The target was the EthD domain-containing protein from Periconia.

Target sequence: MSSSPTTPGLIITLLVKRKPNLTFNETYLHETHIPLVEKHWGPHGLINRTAARVLDETSEYAYSITMTWDSEEAWMKAAQDEEGMRSVREDVGGVTDGEVILIIGKVL

Starting minibinder sequence: DDDSLDLFRVTVRFTIGLSSDAFWRLILEILQLARERDVEVLSIEAGDGEITVYFRLRDDDDEERRERVKRELRELIEDFLASQ

This is the structural model for those sequences.
């Protein structure tokens, strides 16, 4: 059995911080932003993305978004695709004005 | 076995605001340096005024390499932040 790192996935977790008057447009996320993300990053190995509202209203985080990728290599190729990265980056403002914590981890 | 891989980390704090694009570019640079140095990055936590890189070295009993990698990662992150 191979021990190649191409088998384990990469997980990216985004946490949106709570703030007064936080904007998070769930409809835009599902109807516009996610399709854009899938268009640009699906071909590079993005497998899943799941967005959730944090249930604990006292948490410093209001939303979480988890993205699972085929591999670290797949994500690095997507990150080097400047057109796709720019398109997704420029569209984030349609979803939220919140500060985001980015966590990238290799599946163990 | 306790002698295989050690887990290390580098944390850099900053006070400037970084766009999401800047964070993604920095993460790409960290991963590229890690590949050049044969370093296994396990996770990167970025935001809220700090960046932490968790990593392993395959030759983890070489203290000089360990400290050199920590220094190179810190310098990369600090130089990136200063250029923003």

Every binding outcome here was computed from a predicted structure; nothing was measured.

## Variant 1: Arg35, Asp48 and Arg56

Isoleucine in place of the binder's Arg35, with tyrosine in place of both Asp48 and Arg56, weakened predicted binding. Neither this variant nor the starting design could be placed reliably on the target, so contacts offered no explanation. The starting design remained the baseline.

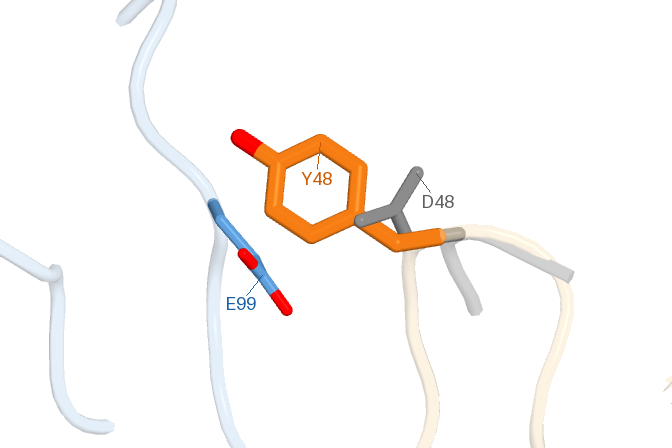
Tyrosine in place of Asp48 with target Glu99, the old binder laid onto the new pose; the old side chain is gray, the new one orange and the target's residues blue. Each close-up shows one of several predicted models, with close polar atoms joined by dashes; a bond that most other predictions lack is treated as absent in the text.

## Variant 2: Leu31 and Leu42

With glutamine in place of Leu31 and phenylalanine in place of Leu42, predicted binding was essentially unchanged. The binder did take up a defined position. Gln31, in its first helix, hydrogen-bonded to target Glu72 and Trp75 and lay against Met76. Phe42, in its second strand, made a backbone hydrogen bond with target Lys106 and rested on Leu108. These contacts brought no clear gain, and neither change was kept.

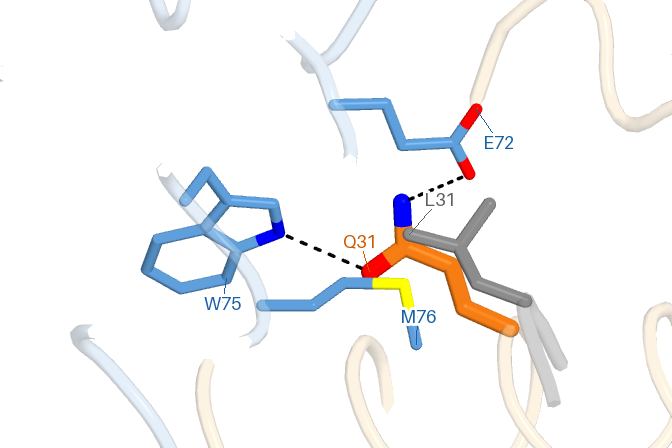
Glutamine in place of Leu31, with target Glu72, Trp75 and Met76.

## Variant 3: Phe23, Leu42 and Ala46

Methionine in place of Phe23, glutamate in place of Leu42 and isoleucine in place of Ala46 made predicted binding stronger. Binder Glu42 and Ile46 formed backbone hydrogen bonds with target Lys106 and Leu102, respectively, pairing the second strand with a target strand. Met23, in the first helix, only grazed target Val100. Isoleucine favors strand conformations and may have steadied the pairing, but its effect was not isolated. All three changes entered the baseline.

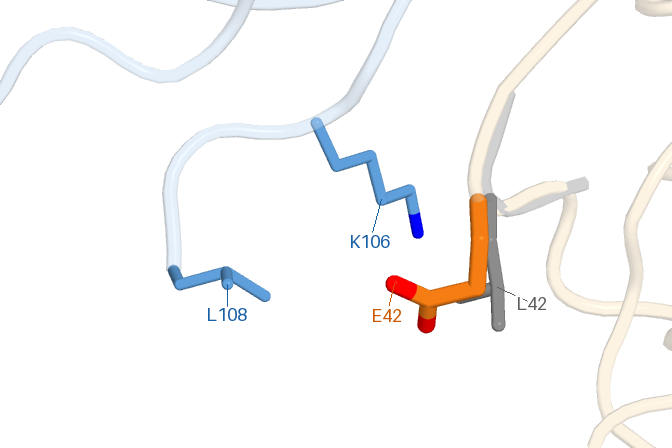
Glutamate in place of Leu42, with target Lys106 and Leu108.

## Variant 4: Glu40

Arginine in place of Glu40 gave weaker predicted binding. The glutamate, on the binder's second strand, had formed a salt bridge with target Lys106, whereas with arginine the binder's position became uncertain. Repulsion between the two positive side chains was a plausible cause. The baseline kept Glu40.

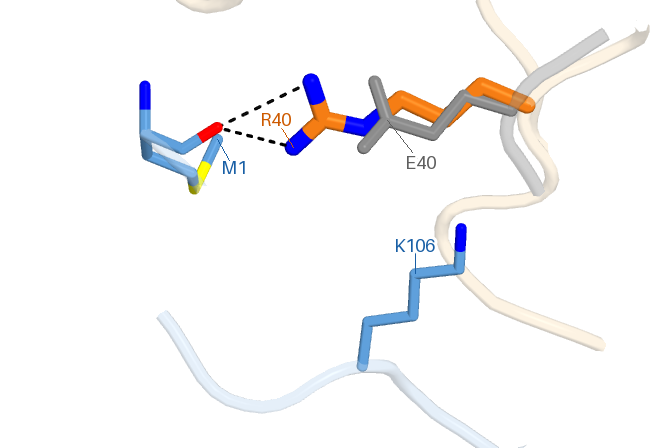
Arginine in place of Glu40, with target Met1 and Lys106.

## Variant 5: Ile44

With tyrosine in place of Ile44, predicted binding was far weaker. Ile44 had sat in the middle of the paired strand, its backbone hydrogen-bonded to target Ile104, and the variant no longer docked reliably. Tyrosine has the same backbone groups, so its bulky ring or lack of beta branching may have disturbed the pairing. The change was dropped.

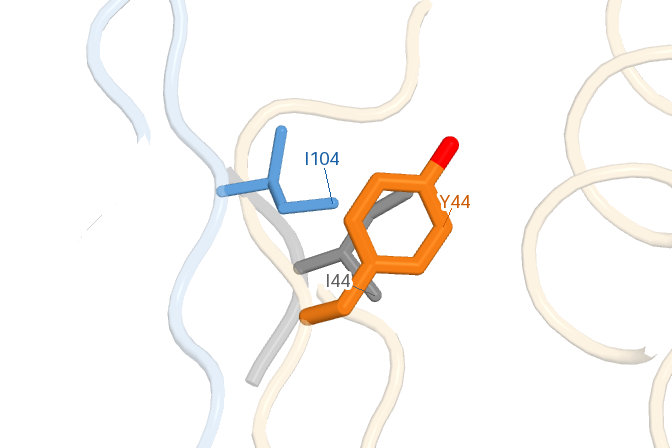
Tyrosine in place of Ile44, with target Ile104.

## Variant 6: Leu31 and Glu40

Phenylalanine in place of Leu31 and aspartate in place of Glu40 strengthened predicted binding. Phe31 kept the leucine's contacts with target Glu72, Trp75 and Met76 and also reached Ile104, spanning the target's helix and strand. Asp40 preserved the salt bridge to target Lys106 but sat near the negative charge of Glu72. Fuller hydrophobic packing by the ring seemed the likelier source of the gain, though the changes were not tested separately. Both were carried forward.

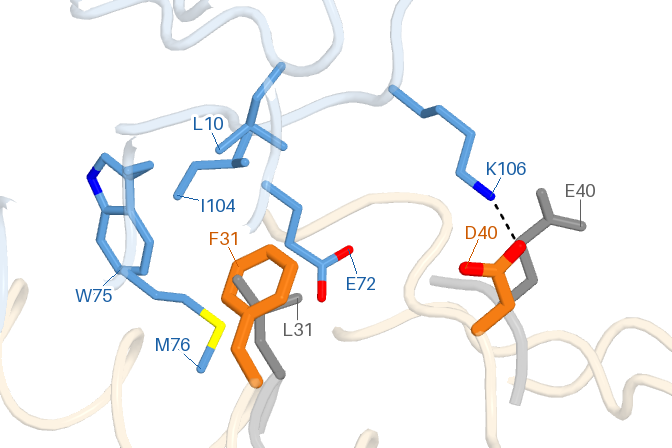
Phenylalanine in place of Leu31 and aspartate in place of Glu40, with target Leu10, Glu72, Trp75, Met76, Ile104 and Lys106.

## Variant 7: Met23 and Asp40

Lysine in place of Met23, together with glutamate in place of Asp40, left predicted binding much weaker. Met23 had by now settled against target Leu102; lysine instead hydrogen-bonded to the backbone of target Val100. Glu40 still paired with target Lys106, but binder Glu42 lost its bridge to that lysine, and binder Asp48 left target Ile101 and Glu60. Since glutamate at position 40 had served in an earlier baseline, suspicion fell more on placing a charge beside a hydrophobic patch. Neither change was kept.

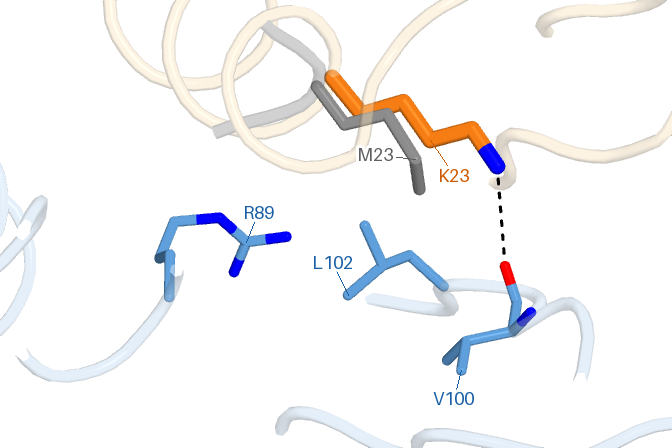
Lysine in place of Met23, with target Arg89, Val100 and Leu102.

## Variant 8: Arg35

Tyrosine in place of Arg35 sharply weakened predicted binding. From the first helix, the arginine had formed salt bridges with target Glu72 and Glu73 while lying against Met76. Tyrosine made no lasting contact, and the bridge from binder Glu42 to target Lys106 also disappeared. A neutral ring apparently could not replace a long, positive side chain at this acidic patch, and Arg35 stayed.

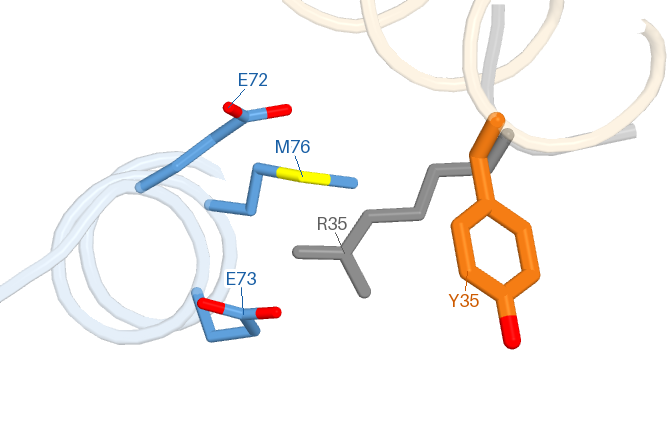
Tyrosine in place of Arg35, with target Glu72, Glu73 and Met76.

## Variant 9: Leu28 and Arg35

The variant with valine in place of Leu28 and isoleucine in place of Arg35 was predicted to bind more weakly. Leu28 had touched target Trp75, Met76, Ala79 and Gln80, of which the shorter valine reached only Ala79. Ile35 retained target Met76 but could form no salt bridges, and binder Met23 lost target Leu102. Both new residues are also beta-branched, which suits a helix less well. Either could have contributed, and both were discarded.

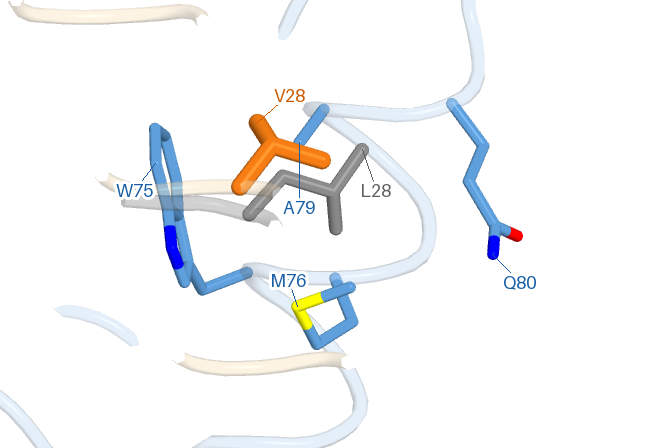
Valine in place of Leu28, with target Trp75, Met76, Ala79 and Gln80.

## Variant 10: Arg35

With glutamate in place of Arg35, predicted binding weakened. The salt bridges to target Glu72 and Glu73 vanished, leaving only a glancing contact with Met76. Binder Asp40 moved away from target Glu72, and binder Glu42 lost its bridge to target Lys106. Together with the tyrosine result, this suggested that the acidic patch favored a positive partner. The baseline stood.

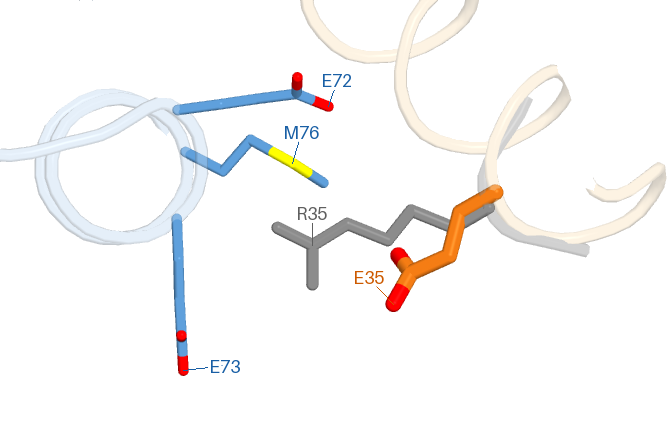
Glutamate in place of Arg35, with target Glu72, Glu73 and Met76.

## Variant 11: Trp24 and Phe31

Tyrosine in place of Trp24 and glutamine in place of Phe31 produced weaker predicted binding. Trp24, in the first helix, had nestled among target Ile12, Met67, Trp75, Met85, Arg89 and Leu102; the smaller tyrosine kept only Trp75, Met85 and Leu102. Gln31 hydrogen-bonded to target Glu72 and Trp75 and still touched Met76, but missed Ile104. Binder Ile27 and Leu28 also lost target Trp75, and binder Arg35 lost its bridge to target Glu72. The new polar bonds apparently did not repay these losses, and neither change was adopted.

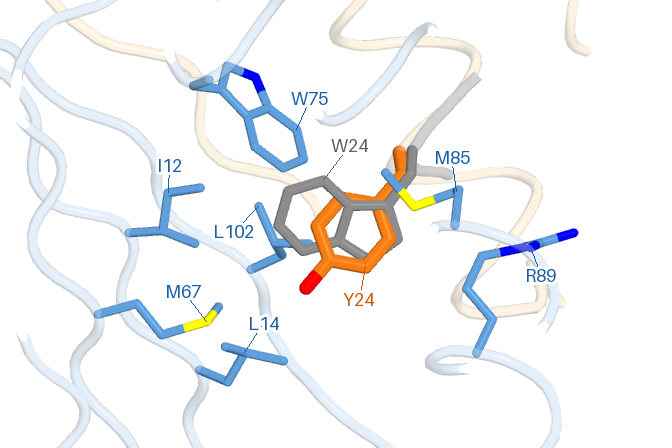
Tyrosine in place of Trp24, with target Ile12, Leu14, Met67, Trp75, Met85, Arg89 and Leu102.

## Variant 12: Trp24, Leu28 and Glu75

Isoleucine in place of Trp24, with arginine in place of both Leu28 and Glu75, made predicted binding far weaker. No dependable arrangement of the complex emerged. Binder Glu75, in the second helix, had made no steady target contact, so the likelier causes were removing the large Trp24 ring and putting a charge where Leu28 had met target Trp75, Met76 and Ala79. All three changes were dropped.

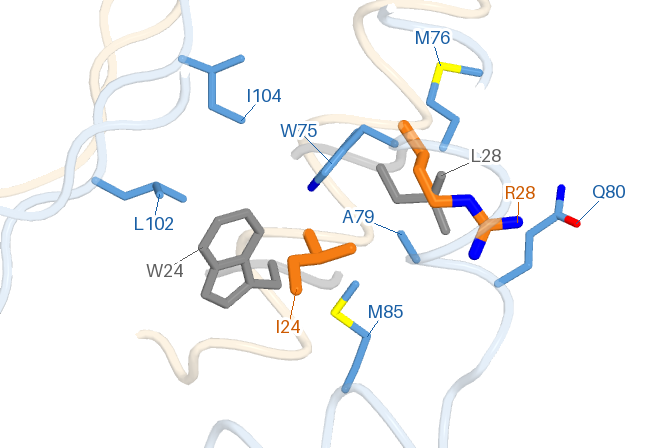
Isoleucine in place of Trp24 and arginine in place of Leu28, with target Trp75, Met76, Ala79, Gln80, Met85, Leu102 and Ile104.

## Variant 13: Gln32

Alanine in place of Gln32 weakened predicted binding. This first-helix glutamine had only brushed target Met76 and Gln80, and alanine held neither. Binder Leu28 also lost target Gln80, and binder Glu42 its bridge to target Lys106. Gln32 may have supported neighboring packing, although its own contacts explained little. It was retained.

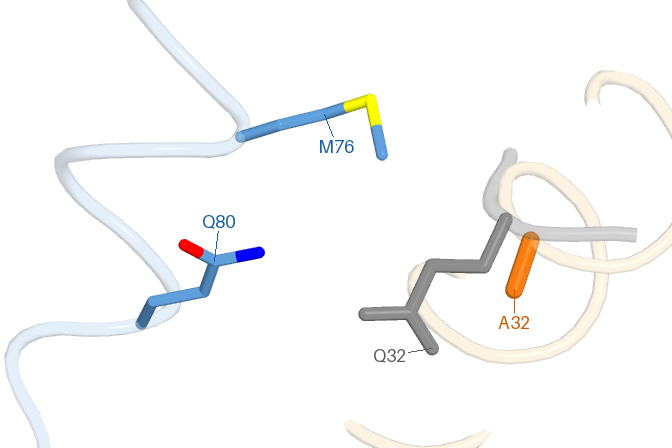
Alanine in place of Gln32, with target Met76 and Gln80.

## Variant 14: Ile27

Alanine in place of Ile27 made predicted binding far stronger. The isoleucine, in the first helix, had contacted target Trp75, Leu102 and Ile104, while alanine touched only Trp75. New packing appeared elsewhere, however: binder Met23 with target Val100, binder Ile46 with target Leu102, and binder Asp48 with target Lys17. Binder Asp40 lost both its bridge to target Lys106 and its closeness to the like-charged Glu72.

Isoleucine may have acted as a wedge, with the smaller, helix-friendly alanine letting the surrounding surface seat better. This variant became the baseline.

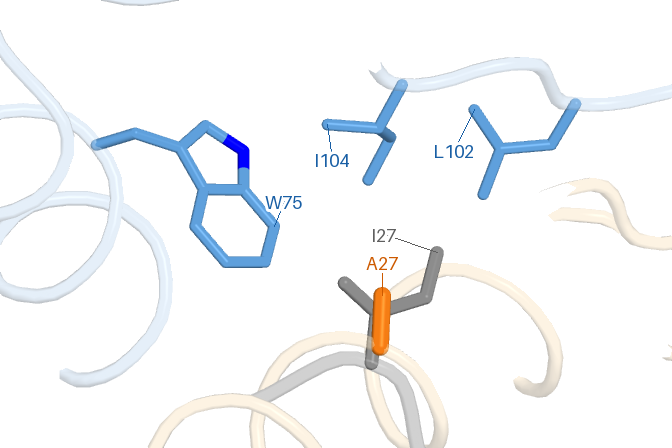
Alanine in place of Ile27, with target Trp75, Leu102 and Ile104.

## Variant 15: Glu42

With leucine in place of Glu42, restoring the starting residue, predicted binding was weaker. In this baseline the glutamate only skimmed target Ile104, Gly105 and Lys106. Leucine made a backbone hydrogen bond with that lysine, and binder Asp40 regained its salt bridge to it, so the contacts did not account for the loss. Glu42 stayed.

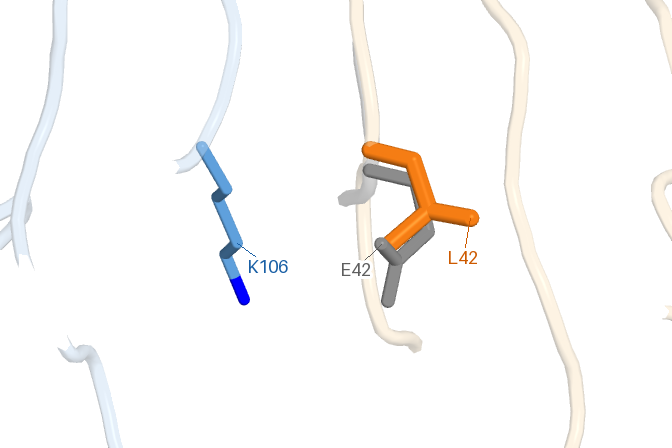
Leucine in place of Glu42, with target Lys106.

## Variant 16: Gln32, Asp40 and Asp48

Proline in place of Gln32, asparagine in place of Asp40 and serine in place of Asp48 greatly weakened predicted binding. Asp48, in a binder loop, had lain against target Ile101 and formed a salt bridge with Lys17, despite nearby Glu60; serine offered only a hydrogen bond to Lys17. Pro32 pressed against target Met76, while binder Leu28 lost target Gln80. Position 40 stayed in marginal contact with target Lys106. Proline's disruption of the helix and the lost salt bridge were both plausible causes. None of the changes was kept.

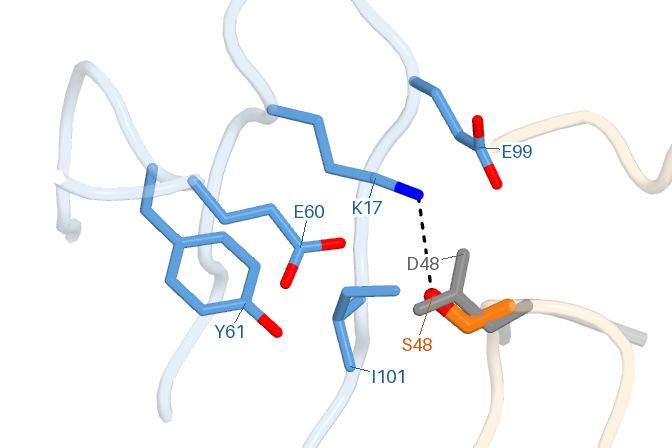
Serine in place of Asp48, with target Lys17, Glu60, Tyr61, Glu99 and Ile101.

## Variant 17: Gly17 and Glu72

Histidine in place of the binder's Gly17 and aspartate in place of its Glu72 left predicted binding about the same. Neither original residue had engaged the target steadily. His17, in a loop, just reached target Glu99, and Asp72, in the second helix, remained out of contact. Both positions seemed peripheral, and the baseline was left as it was.

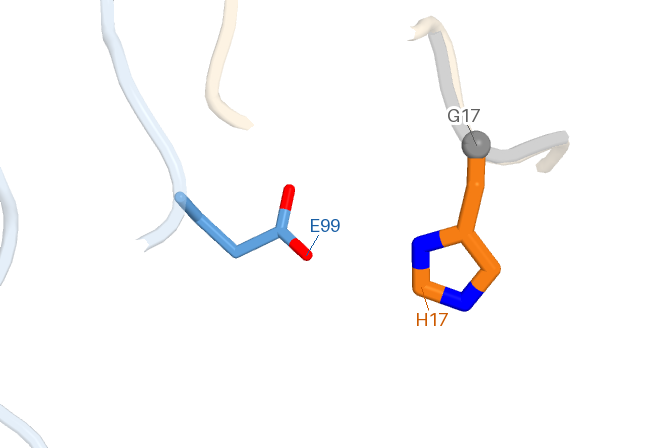
Histidine in place of Gly17, with target Glu99.

## Variant 18: Gln32, Ile44 and Glu45

With arginine in place of both Gln32 and Ile44, and glutamine in place of Glu45, predicted binding was much weaker. Arg32 touched target Met76 and Gln80 as lightly as glutamine had, Arg44 kept the backbone bond to target Ile104, and position 45 shifted from target Ile103 to Ile101. Binder Asp40 regained its bridge to target Lys106, but binder Leu28 and Arg35 lost their links to target Gln80 and Glu72, respectively. As with tyrosine, a larger side chain at position 44 may have fitted poorly, though it was not isolated here. The changes were discarded.

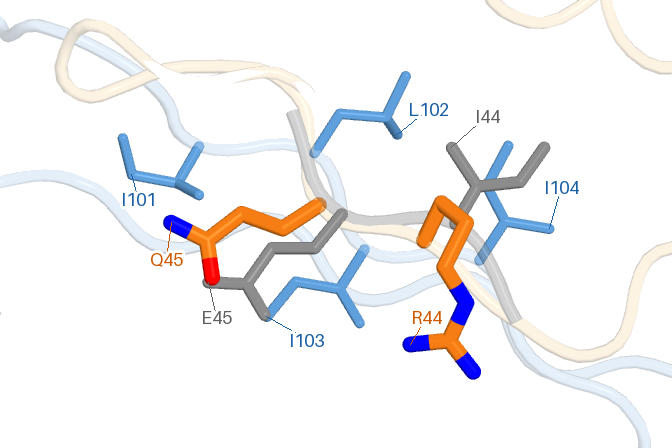
Arginine in place of Ile44 and glutamine in place of Glu45, with target Ile101, Leu102, Ile103 and Ile104.

## What the predictions favored

Variant 14 was the best design, with far stronger predicted binding than the start and a confidently modelled interface. Its accumulated changes were Met23, Ala27, Phe31, Asp40, Glu42 and Ile46.

Final sequence: DDDSLDLFRVTVRFTIGLSSDAMWRLALEIFQLARERDVDVESIEIGDGEITVYFRLRDDDDEERRERVKRELRELIEDFLASQ

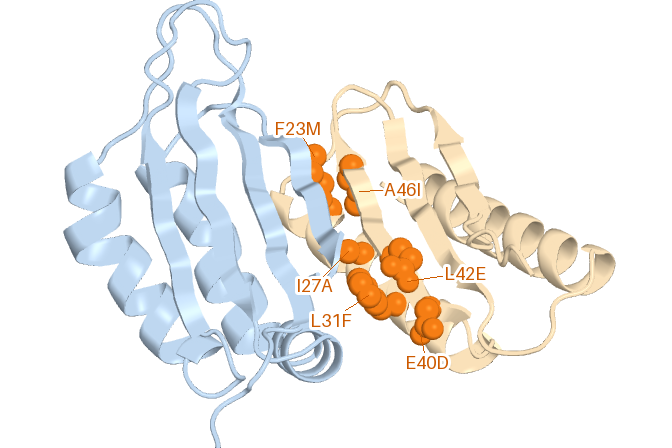
The whole final complex, with the target pale blue, the binder pale orange and side chains that differ from the start as orange spheres.

The predictions favored a binder helix with a hydrophobic face centered on target Trp75. On the binder, that meant large aromatics at Trp24 and Phe31, leucine at 28 and a nonpolar methionine at 23, around a small residue at 27. Alanine there was the only gain traced to a single change. At one end of this face, binder Ser20 and Asp21 met target Arg89, though neither was varied. At the other, a positive Arg35 suited target Glu72 and Glu73.

Alongside the helix, the favored design paired its strand with the target's, joining binder Ile44 and Ile46 through the backbone to target Ile104 and Leu102, with binder Glu45 against target Ile103. Just beyond, an acidic Asp48 complemented target Lys17. Binder Gln32 and Glu42 were worth keeping despite their faint contacts, whereas a salt bridge from position 40 to target Lys106 appeared dispensable.

The predictions disfavored bulk at binder position 27, loss of the positive charge at 35, arginine at 40 and tyrosine at 44. On the less certain evidence of combined changes, they also argued against smaller side chains at 24 or 28, charges at 23, 28 or 44, glutamine replacing the ring at 31, proline at 32 and removal of the negative charge at 48.